Design review of an antibody Fv against PTS ascorbate transporter subunit IIB

A lone cysteine, at the head of a glycine-rich loop, marked the site on this bacterial target, subunit IIB of the PTS ascorbate transporter.

Target sequence: MKILTVCGLGMGSSLILKMNVEAVLKQHGIQASVEHMDVSSAASANADVVITNAELVDNLKHLSCPVVVVNNYIDNAEITAALTQAKILPAGEPS

Starting Fv: VH: QVQLVQSGAEVKKPGSSVKVSCKASGGSFKYLYISWVRQAPGQGLEWMGGIIVIVGEANYAQKFQGRVTITADESSAYMELSSLRSEDTAVYYCATYELYISREALEYWGQGTLVTVSS VL: DIQMTQSPSTLSASVGDRVTITCRASQNILFFLAWYQQKPGKAPNLLIYKASTLQTGVPSRFSGSGSGTEFTLTISSLQPDDLATYYCQQNSEIRTFGQGTKVEVK

Predicted starting complex, target first:
């Protein structure tokens, strides 16, 4: 399982998102490779899931893998919801 | 709201070094990307480099590679420029944005620090 | 490093005029471009980020457009408070500014 975090032309924001995605995966006991990239590098990359912000989705629509959205890179609830949407985490909401 | 307060003006001799500080308040310092930008008298803005505070990783414009070092501690960033020449006379700004929001542009600016290099 | 070229270098305009400043990148930067305003003796202020998004508190007479390699800052009706120098900046890992455009009163 390879996850890419993609947030802009620089590596700083995608690195923050990578670190927090790794933390959420560790909390749930899920093994995955998480890599951060800028949007130009991500255009030719192979991944099972791409996590990006809403403004970059259109730049990444050509990818064959799911593209999911996180806009606040330190919001672990938003990150958990995105990983659940991508079917990396189980849909475990009690109700 | 992030606020940036820089150290005071400096007068330096050619061949020496200067270290300008930039103290941040009003936000989460570890999530800042802090850039240093200079402006020589009557000239435009020139980006020197920046630092991702949480990991301590700095990058530099090619022009300044080898002469500039950017570092950070718990609440402040620092820019050190070595082998000073008269052409390095400028106002030095720190500027920042919060990495967890994909803004990418420098939203908050320090007041500037004048560095004068003269014999 | 990506080169940014602004035009014009100096612009004279009257209050009420429509002002247009252009910025060209040496390679594709998508929409990752910012515009700054700087008044004498002051730090720059962010006007526009991501090519077209107005920073909070910036008057609606300012607008930005473009993508790829060509970008435009427009002031729809110049005000006295808008007399300043304007800079574009590309926002990749190694950032670069344009050389600036000074806006003066005719």
């Amino acid at each position: 399982m390879k996850i890419l975090t993609v947030c802009g032309l620089g590596m700083g924001s995608s690195l923050i998102l990578k670190m927090n995605v790794e933390a959420v995966l560790k909390q749930h006991g899920i093994q995955a490779s998480v890599e951060h990239m800028d949007v130009s590098s991500a255009a030719s990359a192979n991944a099972d899931v791409v996590i990006t912000n809403a403004e970059l989705v259109d730049n990444l629509k050509h990818l064959s893998c799911p593209v999911v959205v996180v806009n606040n890179y330190i919001d672990n609830a938003e990150i958990t919801a995105a990983l659940t949407q991508a079917k990396i985490l189980p849909a475990g909401e009690p109700s | 709201q992030v606020q940036l307060v820089q150290s005071g003006a400096e007068v330096k001799k050619p061949g020496s070094s200067v270290k300008v500080s930039c103290k941040a308040s009003g936000g989460s310092f570890k999530y800042l990307y802090i850039s240093w930008v200079r402006q020589a008298p009557g000239q435009g803005l020139e980006w020197m480099g920046g630092i991702i505070v949480i990991v301590g990783e700095a990058n530099y414009a090619q022009k300044f590679q080898g002469r500039v070092t950017i570092t950070a501690d718990e609440s402040s960033a620092y820019m050190e420029l070595s082998s000073l020449r008269s052409e390095d006379t400028a106002v030095y700004y720190c500027a920042t944005y919060e990495l967890y929001i994909s803004r990418e542009a420098l939203e908050y600016w320090g007041q500037g620090t004048l560095v004068t290099v003269s014999s | 490093d990506i080169q940014m070229t602004q035009s014009p270098s100096t612009l004279s305009a009257s209050v009420g005029d429509r002002v247009t400043i252009t910025c060209r990148a040496s390679q594709n930067i998508l929409f990752f471009l910012a515009w700054y305003q700087q008044k004498p003796g002051k730090a720059p202020n962010l006007l526009i980020y991501k090519a077209s998004t107005l920073q909070t508190g910036v008057p609606s007479r300012f607008s930005g457009s473009g993508s790829g390699t060509e970008f435009t800052l427009t002031i729809s009706s110049l005000q006295p408070d808008d007399l300043a120098t304007y800079y574009c900046q590309q926002n990749s890992e190694i950032r670069t500014f344009g050389q600036g455009t000074k806006v003066e009163v005719k």

Numbering runs sequentially along each chain, and antibody residues are marked heavy or light. All structures and outcomes here came from prediction rather than measurement.

The target loop ran from Cys7 through Gly8, Leu9 and Gly10 into a helix bearing Ser13, Ile16 and Met19. At the start, the heavy chain covered that helix and the target's Tyr73 and Ile74, while the light chain met its Leu9, Val39, Glu55 and Leu56. Each round was compared with the parent, the best design up to that point.

Round 1. Tyrosine went in place of light Phe31, which lay against target Glu55 and Leu56 in the starting design. With this change, predicted binding declined, and the parent stayed. The variant could not be placed reliably on the target. The added hydroxyl may have been costly to bury there, but no contacts were available to check this.

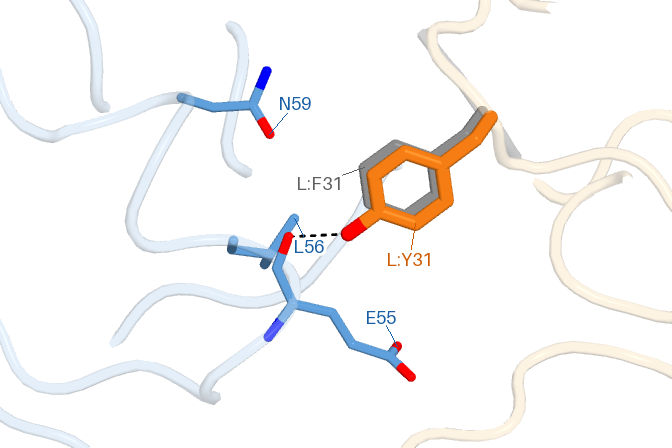
Tyrosine in place of light Phe31 near target Glu55, Leu56 and Asn59, with the old side chain gray, the new one orange and target residues blue. These views use one predicted model apiece and draw its polar contacts as dashes; only those that persist from model to model count as bonds in the text.

Round 2. Tryptophan was tried in place of light Ile29, which only grazed target Leu9. This variant was predicted to be a weaker binder than the parent and was dropped. Its position on the target was uncertain. This residue often points inward to support CDR-L1, so a bulky indole may have distorted the loop.

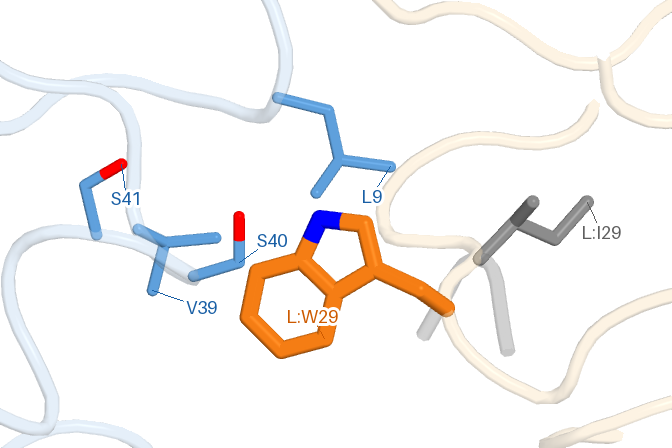
Tryptophan in place of light Ile29, laid onto the parent's pose, with target Leu9, Val39, Ser40 and Ser41.

Round 3. Valine in place of light Ile29 came with isoleucine in place of light Leu30. The old residues grazed target Leu9 and rested on target Val39, respectively. Computed affinity came out about even, and the parent was retained. Light Val29 still grazed Leu9, while light Ile30 brushed target Leu9, Val39 and Asn59. Similar aliphatic side chains apparently did much the same job.

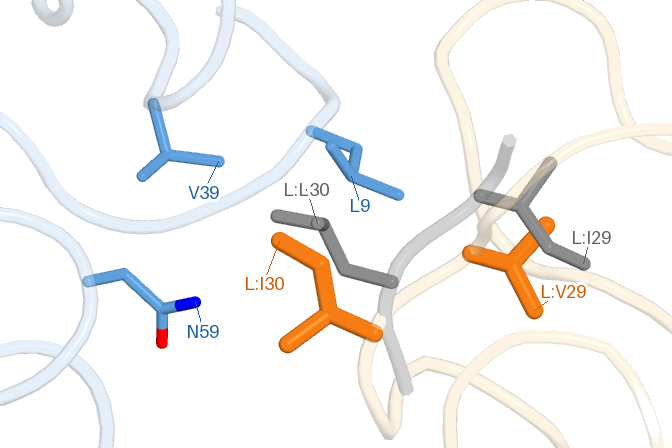
Valine in place of light Ile29 and isoleucine in place of light Leu30, with target Leu9, Val39 and Asn59.

Round 4. Arginine went in place of heavy Tyr97, which made only faint contact with target Ser13. The change was predicted to favor complex formation, and this variant became the parent. Heavy Arg97 formed a hydrogen bond with Ser13, and heavy Ser102 shifted its packing from target Tyr73 to Asn53. A long, flexible donor probably reached the serine better than the rigid ring had.

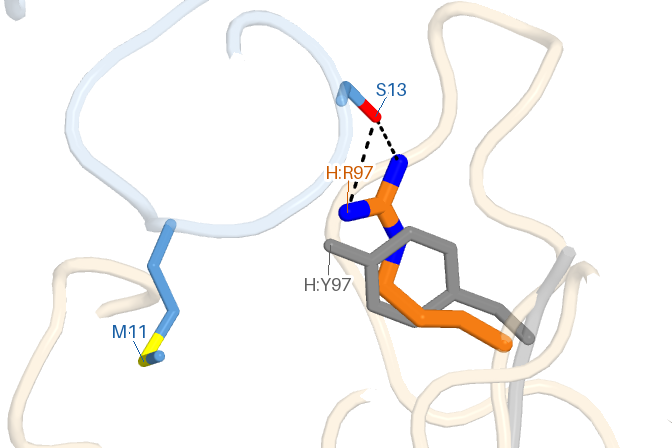
Arginine in place of heavy Tyr97, with target Met11 and Ser13.

Round 5. Leucine was put in place of light Asn91, which skimmed target Leu9 and Gly10. Modelled binding declined, so the parent stood. Light Leu91 found no lasting contact, and light Leu30 lost its hold on target Val39. The polar amide may have helped arrange the light-chain loops in a way that leucine could not.

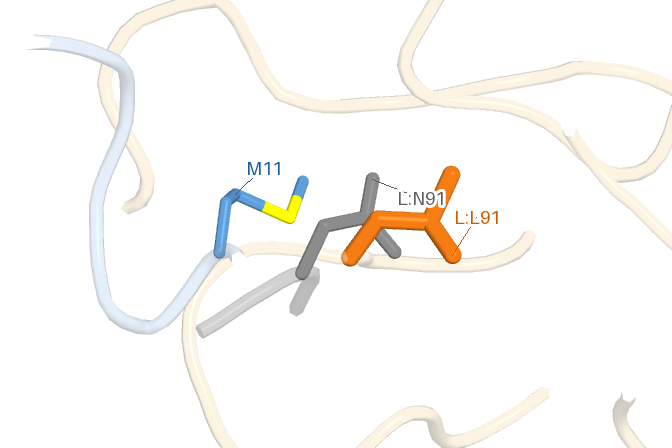
Leucine in place of light Asn91, with target Met11.

Round 6. Phenylalanine went in place of heavy Arg97, then hydrogen-bonded to target Ser13. The variant was a weaker predicted binder and was set aside. The ring merely brushed Ser13, although heavy Glu104 picked up a hydrogen bond to it, and heavy Ser102 moved its packing back from target Asn53 to Tyr73. Both aromatics tried here thus trailed arginine, suggesting that its direct hydrogen bond mattered.

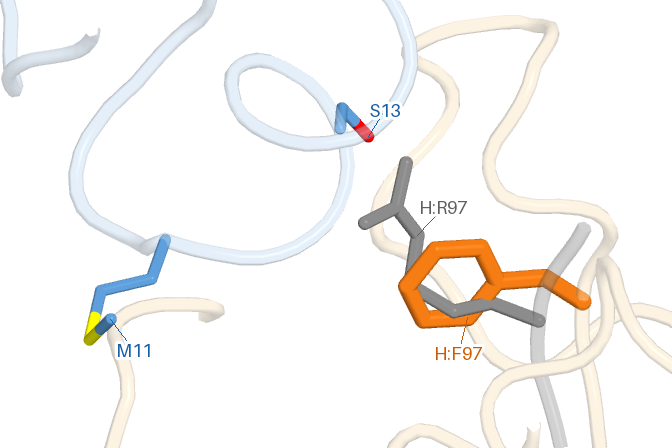
Phenylalanine in place of heavy Arg97, with target Met11 and Ser13.

Round 7. Valine was tried in place of heavy Tyr100, which leaned on target Ile74 and shared a backbone-to-backbone hydrogen bond with target Tyr73. Predicted affinity came out far behind the parent's, and the change was discarded. No dependable binding geometry emerged. Valine has the same backbone groups, so the ring itself was probably needed to cover Ile74 and hold that backbone in position.

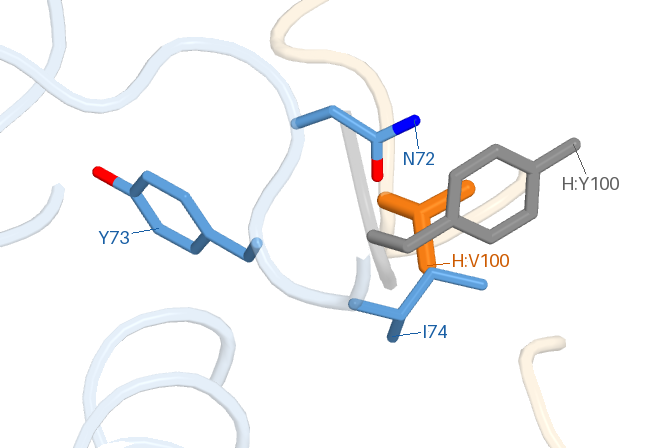
Valine in place of heavy Tyr100, with target Asn72, Tyr73 and Ile74.

Round 8. Tryptophan went in place of light Ser92, which sat against target Leu9. In the model this strongly disfavored complex formation, and the parent was kept. The indole reached target Leu9, Val39 and Ser40, but light Leu30 lost Val39. Despite its wider reach, the large ring likely crowded a patch that CDR-L1 already occupied.

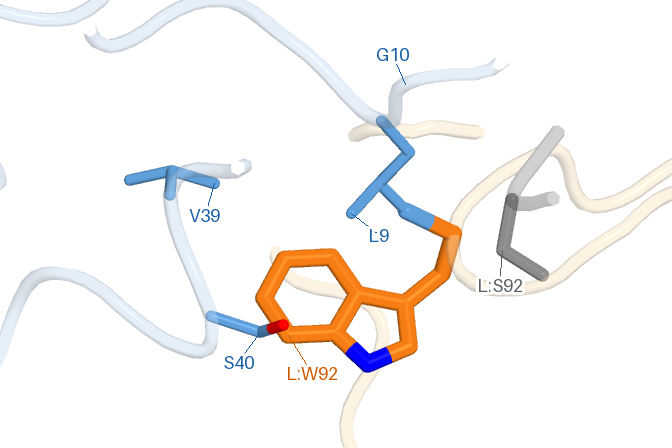
Tryptophan in place of light Ser92, with target Leu9, Gly10, Val39 and Ser40.

Round 9. Tyrosine in place of heavy Asn59 was paired with isoleucine in place of heavy Leu99. The asparagine had no regular contact, while the leucine nestled against target Gly12, Ser13 and Ile16, its backbone hydrogen-bonded to Ser13. Predicted binding declined sharply, leaving the parent unchanged. Heavy Tyr59 just reached target Met11. Heavy Ile99 kept the hydrogen bond and Ile16 but no longer fitted against Gly12 or Ser13. Branching nearer the backbone may have suited the helix poorly, though neither change was tested alone.

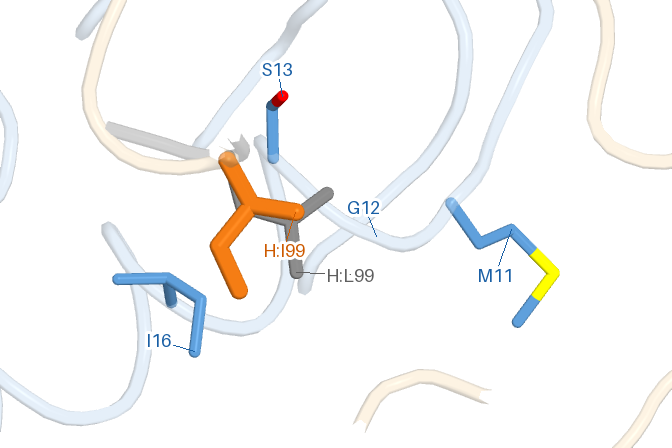
Isoleucine in place of heavy Leu99, with target Met11, Gly12, Ser13 and Ile16.

Round 10. Glycine was put in place of light Asn91, still in marginal contact with target Leu9 and Gly10. The variant was computed to be a much weaker binder and was not kept. It could not be positioned with confidence. Such slight contacts did not explain so large a loss; as with leucine, the cause may have been lost polar support within the antibody.

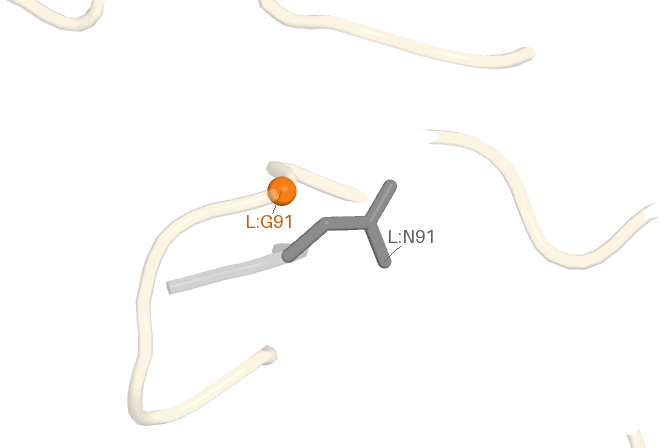
Glycine in place of light Asn91, with no target residue close enough to draw.

Round 11. Phenylalanine went in place of light Leu30, which rested on target Val39. Predicted affinity came out ahead, making this the new parent. Light Phe30 kept Val39 and added target Leu9 and Asn59. A broad, flat ring probably spanned this largely hydrophobic patch better than leucine or isoleucine had.

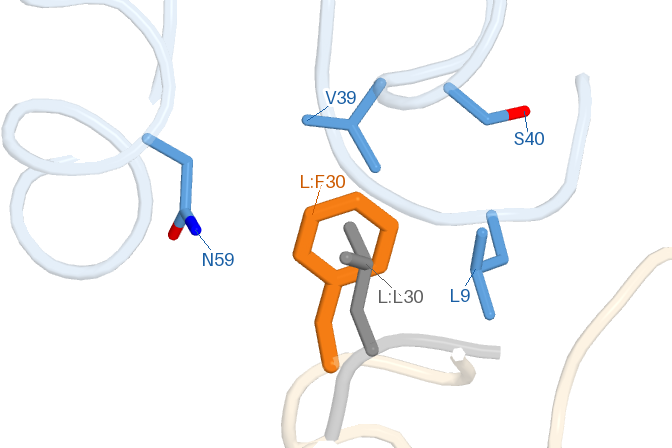
Phenylalanine in place of light Leu30, with target Leu9, Val39, Ser40 and Asn59.

Round 12. Four heavy-chain changes came together: leucine in place of Ser28, tryptophan in place of Tyr31, asparagine in place of Tyr33 and lysine in place of Arg103. Only heavy Tyr31 had steady contacts, with target Ile16 and Ile74. The set was predicted to favor complex formation, and all four were carried forward. Heavy Trp31 covered the same isoleucines, heavy Leu28 grazed Ile74, and the other two stayed out of regular contact. Heavy Ile54 lost its packing with target Ile16, as did heavy Leu99 with Ser13. More hydrophobic cover over the isoleucines may have helped, but no change could be credited alone.

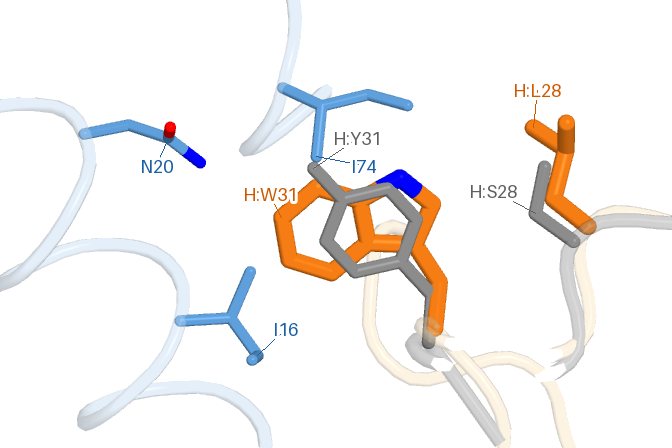
Tryptophan in place of heavy Tyr31 and leucine in place of heavy Ser28, with target Ile16, Asn20 and Ile74.

Round 13. This round put tyrosine in place of heavy Trp31, threonine in place of heavy Ile101, isoleucine in place of light Phe30 and aspartate in place of light Asn91. In that order, the old residues covered target Ile16 and Ile74; skimmed Ser13, Asn71 and Tyr73; lay across Leu9, Val39 and Ser40; and grazed Leu9 and Gly10. Modelled binding declined, and the parent stayed. Both heavy replacements kept their contacts, but light Ile30 held only Val39 and light Asp91 grazed only Leu9. Heavy Leu99 regained packing with target Ser13, while heavy Ser102 lost its hydrogen bond to target Asn53. Removing the light Phe30 ring was a plausible cause, though it was not isolated.

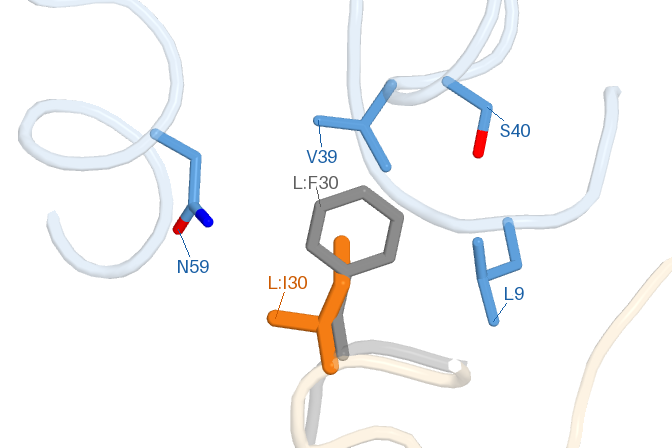
Isoleucine in place of light Phe30, with target Leu9, Val39, Ser40 and Asn59.

Round 14. Threonine went in place of both heavy Tyr100 and heavy Ser102, with isoleucine in place of light Phe32 and phenylalanine in place of light Glu93. The heavy pair had engaged target Tyr73, Ile74 and Asn53. Light Phe32 lay over target Gly8, Leu9 and Leu56, and light Glu93 brushed Leu9, Gly10 and Met11. The variant was predicted to be a far weaker binder and was dropped. No trustworthy complex emerged. Losing heavy Tyr100 might have been enough, given round 7, so little could be concluded about the other three.

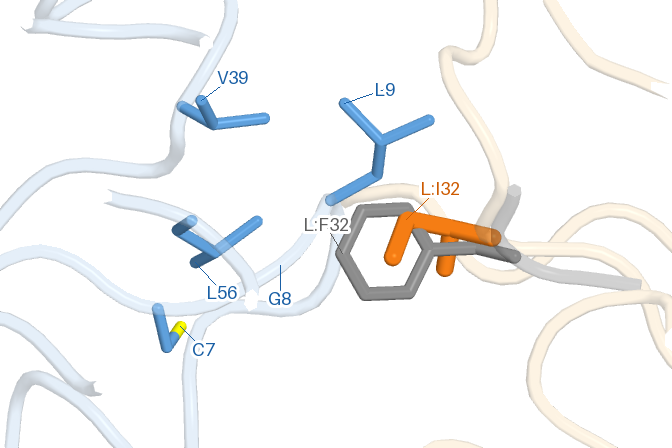
Isoleucine in place of light Phe32, with target Cys7, Gly8, Leu9, Val39 and Leu56.

Round 15. Proline in place of heavy Glu98, which had no consistent contact, accompanied aspartate in place of light Asn91, which skimmed target Leu9 and Gly10. Computed affinity came out ahead of the parent's, and both changes were kept. Light Asp91 preserved those contacts, and heavy Pro98 brushed target Ser13. Heavy Val55 gained packing with target Met19, and heavy Leu99 with Ser13. Heavy Ile52 lost target Gly12, and heavy Ser102 lost its hydrogen bond to target Asn53. These trades offered no clear explanation. Proline may have stiffened CDR-H3, but the two changes were not separated.

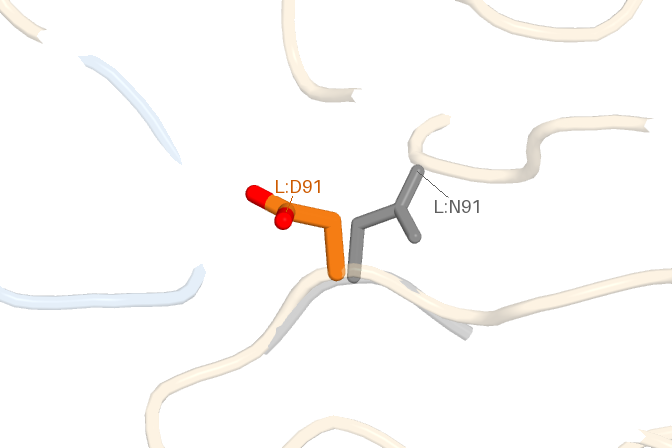
Aspartate in place of light Asn91, with no target residue near enough to be shown.

The round 15 variant was the best overall, with a confidently modelled interface and predicted binding far better than at the start. It had acquired heavy Leu28, Trp31, Asn33, Arg97, Pro98 and Lys103, and light Phe30 and Asp91.

Final Fv: VH: QVQLVQSGAEVKKPGSSVKVSCKASGGLFKWLNISWVRQAPGQGLEWMGGIIVIVGEANYAQKFQGRVTITADESSAYMELSSLRSEDTAVYYCATRPLYISKEALEYWGQGTLVTVSS VL: DIQMTQSPSTLSASVGDRVTITCRASQNIFFFLAWYQQKPGKAPNLLIYKASTLQTGVPSRFSGSGSGTEFTLTISSLQPDDLATYYCQQDSEIRTFGQGTKVEVK

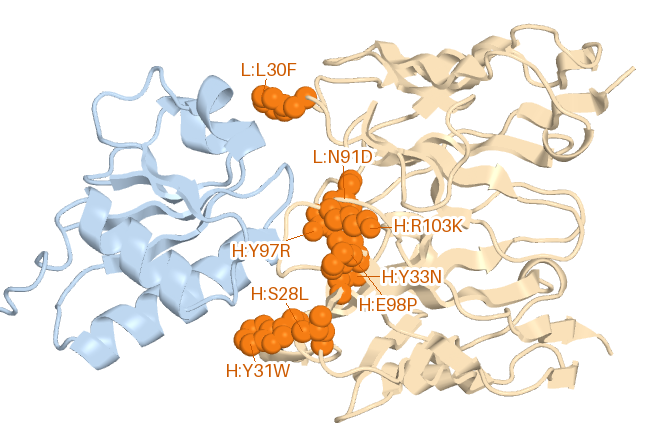
The whole final complex, with the target pale blue, the Fv pale orange and side chains that differ from the start as orange spheres.

For this target, the predictions favored hydrophobic cover on both sides of the cysteine loop, with a few well-placed polar contacts. On the heavy chain, that meant arginine at 97 bonding to target Ser13, leucine at 99 fitted against the helix, and tyrosine at 100 meeting target Tyr73 and Ile74. A large aromatic at heavy 31 covered target Ile16 and Ile74, with heavy Ile54 and Val55 on Met19.

On the light chain, the favored design had phenylalanines at 30, 31 and 32 across target Leu9, Val39 and Leu56, a modest aliphatic at 29, asparagine or aspartate at 91, and a small residue at 92. Light Lys50 formed a salt bridge with target Glu55, and light Glu93 bonded to the target's Met11 backbone, though neither was tested alone. The predictions argued against tryptophan at light 29 or 92, tyrosine at light 31, leucine or glycine at light 91, an aromatic at heavy 97, and a small branched residue at heavy 100.